# An antibody Fv against the basic face of a YdaS helix-turn-helix protein

An arginine, the second of an adjacent pair in a loop, is the landmark of this site. The target is a YdaS family helix-turn-helix protein from Parasutterella, possibly just one domain of it. All structures and binding changes here come from a computer model assessing predicted complexes, and none is measured.

Target: MNLKDYCSFLKEAGVADPRRYLATELGLSKATINSYICGRRLISPENCLTLVNLSRGHLSCEELRPDIPWKFAQLDRSNAETGRLKKEIKQYLSCPGAEALTA

Starting Fv: VH: EVKLEESGGGLVQPGGSMKLSCAASGFEFDYSLMDWVRQSPEKGLEWVAEIDNDDDGAATNYAESVKGRFTISRDDSRSVVYLQMNNLKPEDTGIYYCTGQEMEYWGQGTTLTVSS VL: DIVLTQSPASLAVSLGQRATISCRASESILEDWAYQLNWFQQKAGQPPKFLIYAASFLLSGVPARFSGSGSGTDFSLIIHPVEEDDTAVYFCQQSSEPPYTFGGGTKLEIK

Backbone model:
């Protein structure tokens, strides 16, 4: 499922303005979200991970950014940029408040 | 069909002011980042300004050569982008293009000549 | 400011052959794990037309005979096979950071 299809899914689920909803959730402008959907701007790796979590797995990093070798990048610990991103997300997901909300 | 129609260009003396307008249609203007780009024989293509869009306002950015003199703005209800140009200099002479959706869409341009 | 240097300034290519236009950035344009290098085509008397973004992604409606490549600071626009309609000036542009600078252009002529 690509991001455009996910917007259609959100609309069918009762979200009146999917692009505005995604903009709010990601802390981005409406124009930036539209650039992602139109394919004019590539989705940042950080926002790919956020979209996967926000969509509860309906989206995947491999579908959002197929040009990034996600499997290789996650396994290459010498890639400081990839390692830092994994660490930051791991810290976020380990927040006690976030786990309490899912119980 | 996407259309961007610039207007407001012309001849102006150095130190003068001019306001360009760009009427947009055929795409979702409210969701589009809009830019002004100019072209001259001496400098080629030169990005001038951009305006984002969000419900809380519209972030702007400017080339250093125009900062403090030019103001980009937008009216979403009319689907128009403006470029207010003050304290004009001969080096501002050129064709001014309105662009939409991260420069995917281009108007035909309007010519500004700054000359005594 | 990031300076983009195009080469050659002009080239003439026979119908059906390959045209290669180079663009070099003065510093890194890598952002979000992609090179923020775009290509535009401008025919006489017309505004620029967007062809390629992020070094290698074609815009919708751009013929498959256009392709982009490159890494680091060295990028190429490739047109193969070249057609009569490809007579134009081609510009690279970086969108990594403001000011979004353009190259000086490369004039392509068909022999």

Numbering is sequential along each chain. Binder residues carry a VH or VL label, and unlabelled residues belong to the target. Each design is compared with the baseline, the best one so far.

## CDR-H1 and the Arg19 and Lys30 helices

If VH Y31E is applied to the binder, predicted binding drops sharply. VH Tyr31 lies against target Arg19, Lys30 and Asn34, hydrogen bonds to Asp17, and bonds through its backbone to Asn34. With glutamate, the model cannot place the binder reliably. An acid looks attractive beside two basic residues, but it probably cannot replace the ring's broad surface, and Asp17 may repel it.

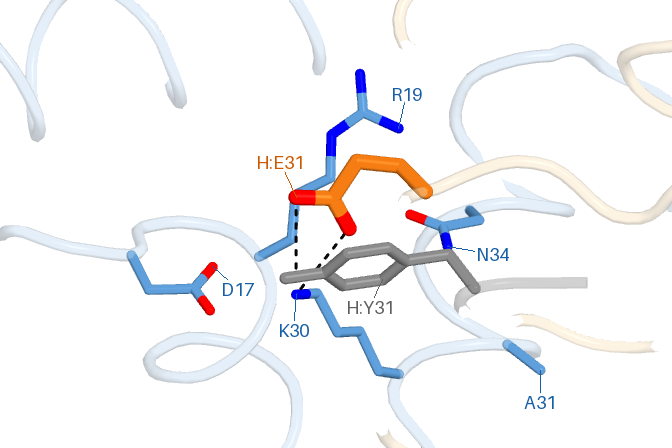
VH Y31E beside target Asp17, Arg19, Lys30 and Asn34, with the old side chain gray, the new one orange and target residues blue. Throughout, dashed lines are the polar contacts of just the one model drawn; the text goes by what most predictions agree on, which may be fewer bonds.

Judged against the baseline, VH Y31G confers greatly diminished predicted binding. Again no dependable complex emerges. Glycine removes the ring without adding a charge, which suggests that losing tyrosine is damaging in itself, though extra loop flexibility may contribute.

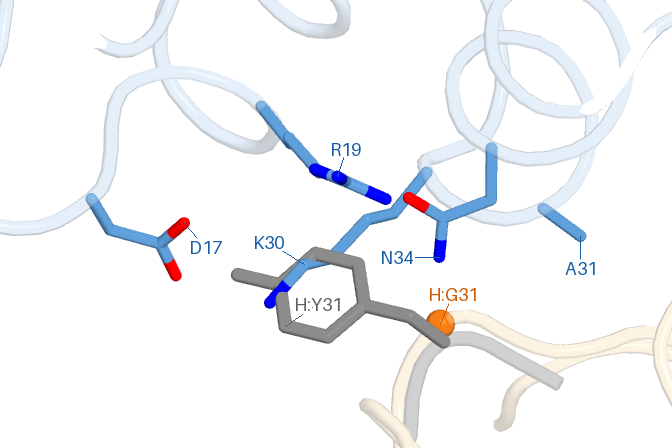
VH Y31G with target Asp17, Arg19, Lys30 and Asn34.

The VH N53S mutant is expected to bind more avidly than the baseline. In neighbouring CDR-H2, VH Asn53 only grazes target Ser29, Lys30 and Ala31, whereas serine makes backbone-to-backbone hydrogen bonds with Lys30 and Ala31. The smaller residue likely lets the main chains approach each other. This design becomes the baseline.

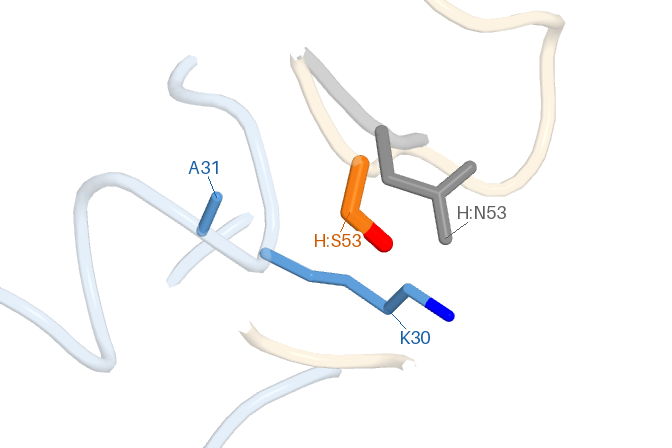
VH N53S next to target Lys30 and Ala31.

The VH E28Y variant is judged worse in predicted binding. VH Glu28 forms a salt bridge with target Arg19, while tyrosine merely rests against it, and VH Asp55 also stops leaning on Arg20. Ring contact seems a poor trade for charge pairing here.

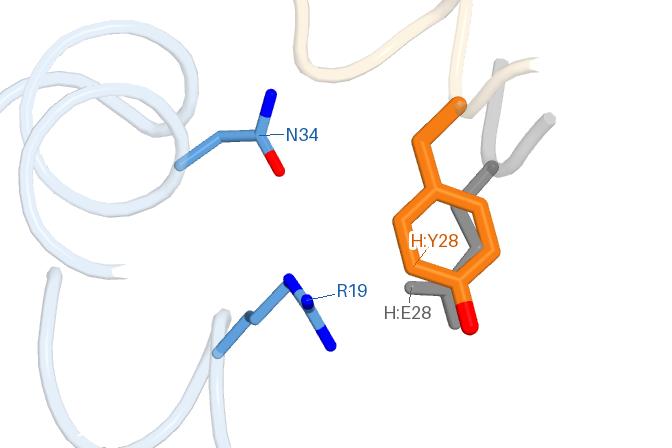
VH E28Y with target Arg19 and Asn34.

## The VH loops around Ser29 to Cys38

The binder bearing VH D52Q and VH Q101E is predicted to underperform the baseline badly. VH Asp52 hydrogen bonds to target Ser29, and VH Gln101 in CDR-H3 bonds to Asn34 and touches Cys38. The double mutant has no trustworthy modelled placement. One mutation lengthens and neutralizes a side chain, the other adds charge beside neutral partners, and their effects cannot be separated.

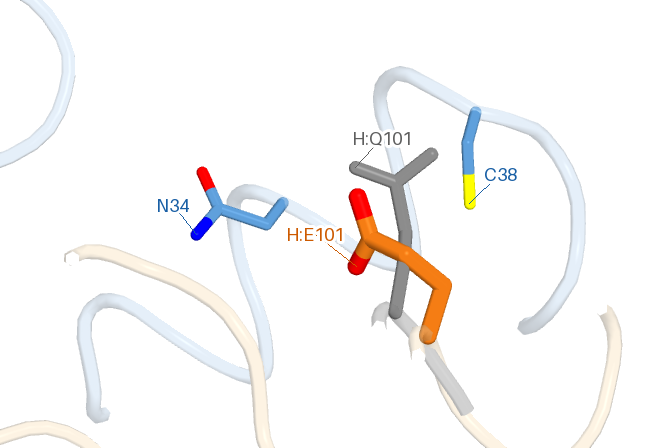
VH Q101E near target Asn34 and Cys38.

After VH S53Y, the binder is modelled as holding on far more loosely. Tyrosine leans on target Lys30, but the main-chain bonds to Lys30 and Ala31 disappear. As with asparagine, a side chain larger than serine appears to obstruct that close approach.

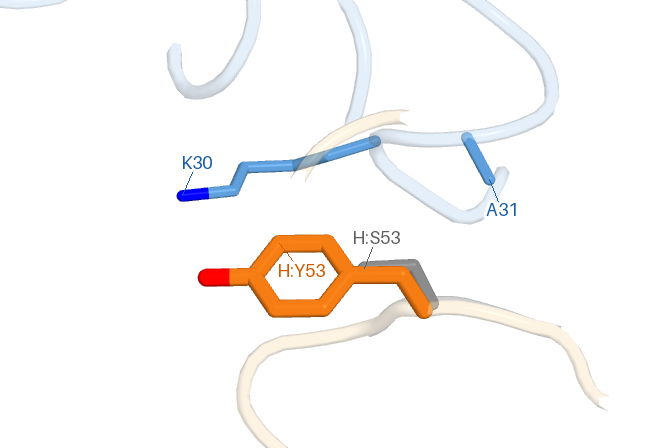
VH S53Y beside target Lys30 and Ala31.

Apply VH L33Y, and predicted binding goes up. VH Leu33 in CDR-H1 scarcely reaches target Ala31 and Arg41. Tyrosine settles against both and hydrogen bonds to Thr32, so its reach and polar tip plausibly fill an underused space. VH Ser53 switches to side-chain bonds with the backbone of Lys30 and Ala31, and VH Asp54 leaves Ser29. The mutation joins the baseline.

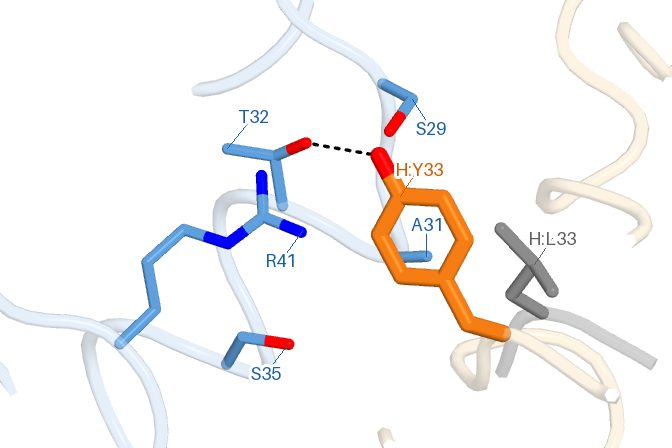
VH L33Y among target Ala31, Thr32 and Arg41.

Relative to this baseline, VH D54E confers much weaker predicted binding. VH Asp54 in CDR-H2 only brushes target Lys30, and glutamate finds no lasting partner. The whole binder shifts: VH Tyr31 loses Asp17, VH Tyr33 loses Arg41, and VH Ser53 loses its bond to Lys30. VH Asp55 gains salt bridges to Arg20 and Lys30, apparently without compensating. The local contacts do not explain why one extra methylene moves so much.

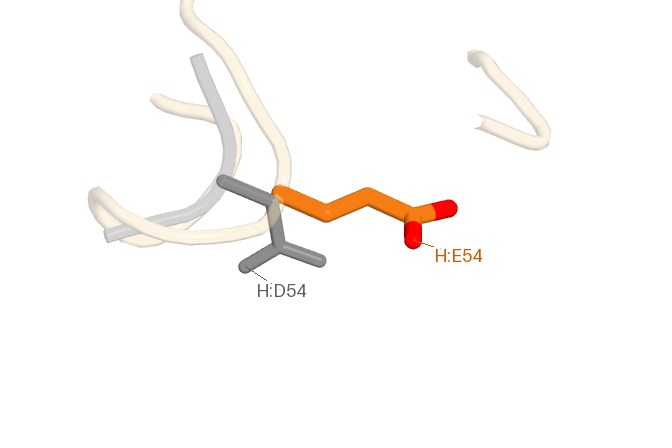
VH D54E, with the old binder laid onto the new pose and no target residue close enough to draw.

The VH Y33K mutant should, by the model, bind less avidly than the baseline. Lysine just skims target Ala31, giving up the Thr32 bond and the Arg41 contact, and VH Ser53 reverts to main-chain bonding. Lysine has length but no flat face, and its charge is probably unwelcome near Arg41.

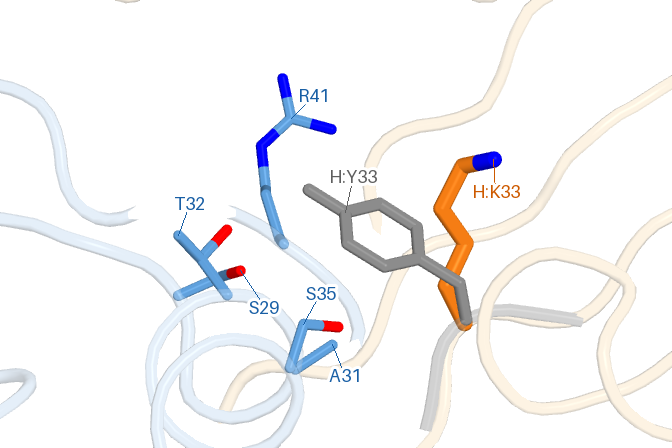
VH Y33K with target Ala31, Thr32 and Arg41.

The variant combining VH Y31F and VH Y33S is judged far worse in computed binding. No reliable arrangement is found. Phenylalanine lacks the hydroxyl for target Asp17, and serine lacks the ring that meets Ala31 and Arg41. Because both change together, this does not tell us what the VH Tyr31 hydroxyl alone is worth.

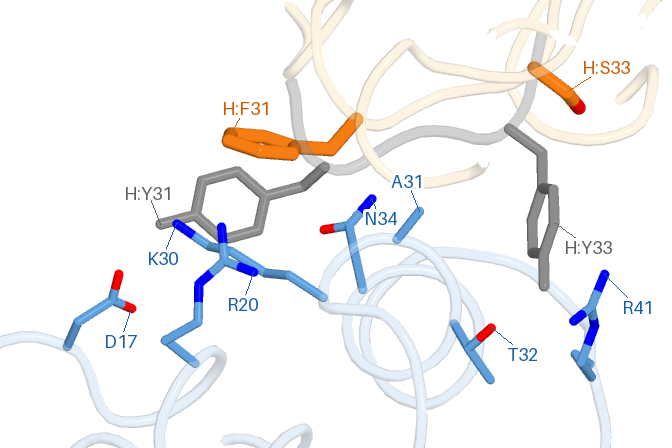
VH Y31F and VH Y33S with target Asp17, Lys30, Ala31, Thr32, Asn34 and Arg41.

## CDR-H3 and the Arg40–Arg41 loop

The binder bearing VH E28D and VH E102D is predicted to outperform the baseline. Both acids get shorter. VH Asp28 keeps the salt bridge to target Arg19. VH Asp102 keeps the Ser35 hydrogen bond and Arg41 salt bridge, and now also nestles against Arg40 and Arg41, while VH Glu50 gains its own bridge to Arg41. A snugger acidic cradle for that arginine is a reasonable explanation, but neither mutation is tested alone. Both are carried forward.

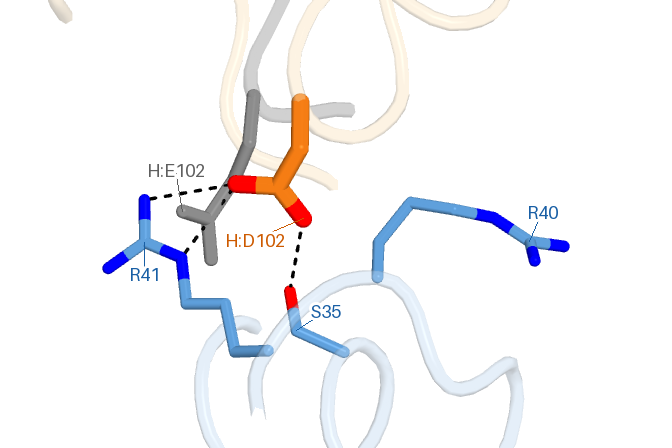
VH E102D beside target Ser35, Arg40 and Arg41.

After VH D102N, the modelled hold on the target is looser. Asparagine preserves the Ser35 bond and Arg40 contact, but the bridges to Arg41 from this position and from VH Glu50 both vanish. Since size hardly changes, the negative charge is the likely requirement.

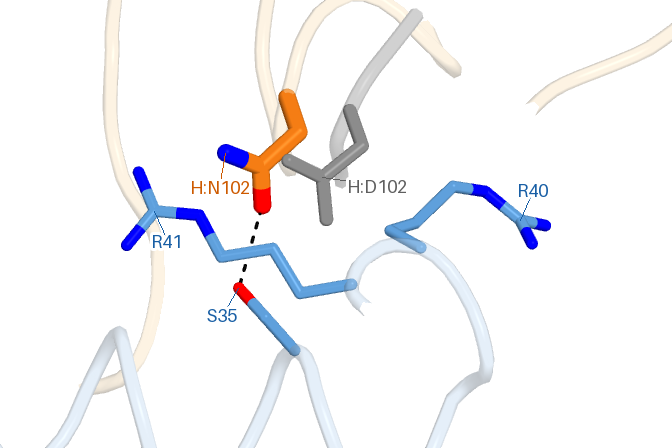
VH D102N with target Ser35, Arg40 and Arg41.

If VH Y31H and VH D102I are applied together, predicted binding falls steeply. Histidine retains the contacts with target Arg19, Lys30 and Asn34 but misses Asp17. Isoleucine touches Arg41 and bonds through its backbone to Arg40, yet loses the Ser35 bond and the salt bridge. The bridges from VH Asp28 and VH Glu50 go too. Either mutation could be responsible, as each removes polar interactions.

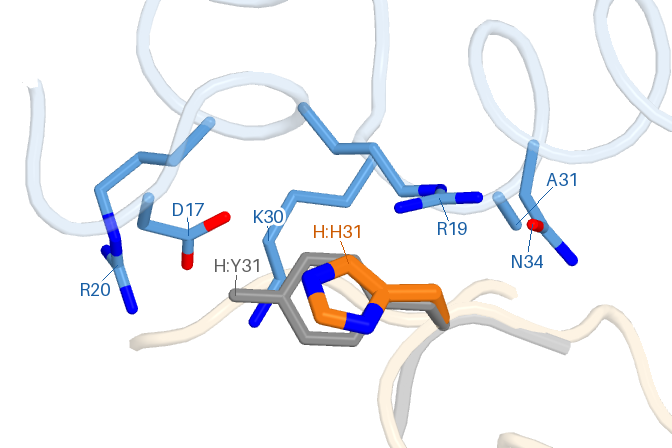
VH Y31H near target Asp17, Arg19, Lys30 and Asn34.

## The Lys30 rim and the VH and VL tyrosines

Judged against the baseline, VH D30N confers essentially no change in predicted binding. Aspartate and asparagine both make only glancing contact with target Lys30, so this CDR-H1 charge seems to contribute little. The baseline keeps aspartate.

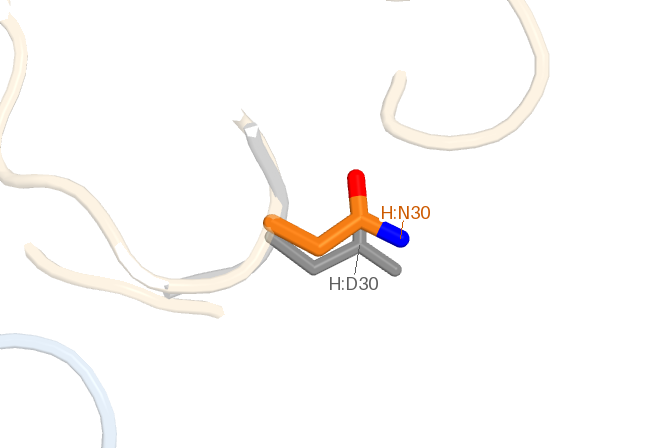
VH D30N, with no target residue near enough to be drawn.

The VH D54E mutant, now built on the baseline with VH Asp28 and VH Asp102, is expected to bind less avidly. Glutamate again trades a faint touch on target Lys30 for no stable contact. VH Asp56 picks up Arg20, Ser29 and Lys30, but VH Tyr33 and VH Glu50 lose their bonds to Arg41, and VH Ser53 loses its bond to Lys30. The effect looks indirect, perhaps through the shape of CDR-H2.

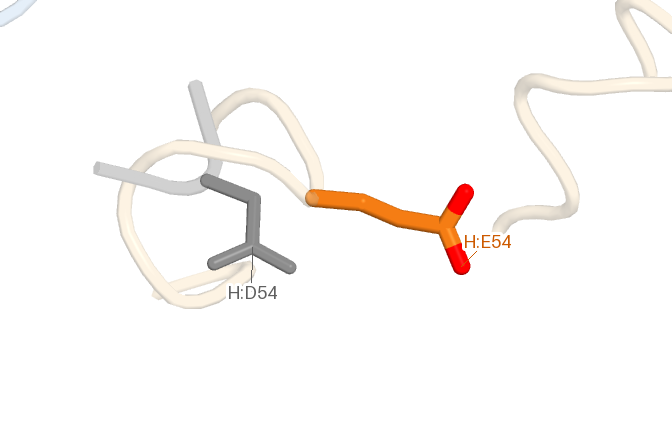
VH D54E, with no target residue within drawing range.

The variant with VH Y33S and VL Y53T is judged worse in predicted binding. Serine hardly reaches target Ala31 and Arg41, the tyrosine's bonds to Thr32 and Arg41 are gone, and VH Glu50 loses its bridge. In the framework, VL Thr53 exchanges the ring's contact with Gly39 for a hydrogen bond to the Arg40 backbone. The losses agree with the leucine and lysine results at VH position 33, although the VL mutation's share is unknown.

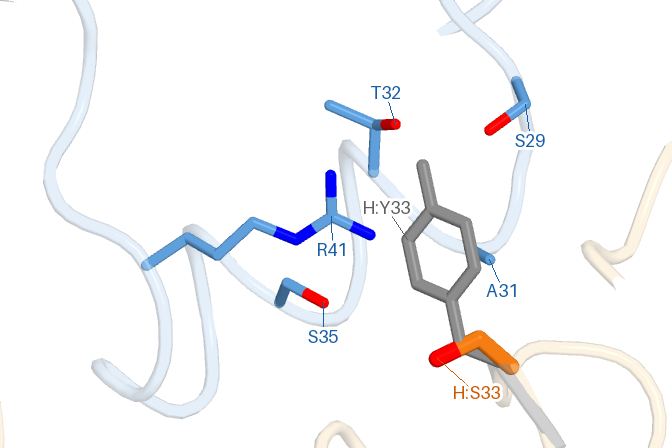
VH Y33S with target Ala31, Thr32 and Arg41.

## The whole interface

The best design carries VH E28D, L33Y, N53S and E102D. Its modelled interface is confident, and its predicted binding is far better than the starting Fv's.

Final Fv: VH: EVKLEESGGGLVQPGGSMKLSCAASGFDFDYSYMDWVRQSPEKGLEWVAEIDSDDDGAATNYAESVKGRFTISRDDSRSVVYLQMNNLKPEDTGIYYCTGQDMEYWGQGTTLTVSS VL: DIVLTQSPASLAVSLGQRATISCRASESILEDWAYQLNWFQQKAGQPPKFLIYAASFLLSGVPARFSGSGSGTDFSLIIHPVEEDDTAVYFCQQSSEPPYTFGGGTKLEIK

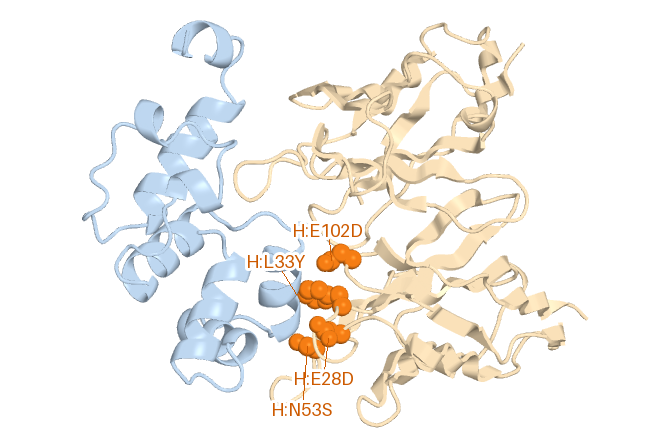
The final complex, with the target pale blue, the binder pale orange and side chains that differ from the start as orange spheres.

The predictions favor two tyrosines in CDR-H1: VH Tyr31 spanning target Asp17, Arg19, Lys30 and Asn34, and VH Tyr33 reaching Ala31, Thr32 and Arg41. They favor a small serine at VH position 53, close to the backbone of Lys30 and Ala31. They also favor acids that actually pair with arginines, at VH position 28 for Arg19 and at VH position 102, supported by VH Glu50, for Arg41. Aspartate at both 28 and 102 is preferred as a combination.

VH Glu104 bridges to Arg40, and VL Trp33 rests against Pro45, Ile68, Lys86 and Ile89, but neither is tested by mutation. VH position 30 tolerates asparagine.

The changes to avoid, by these predictions, are replacing either CDR-H1 tyrosine, adding bulk at VH position 53, removing the charge at VH position 28 or 102, lengthening VH Asp54, and combining VH D52Q with VH Q101E. Basic as this surface is, an acid is favored only where it fits and has a partner.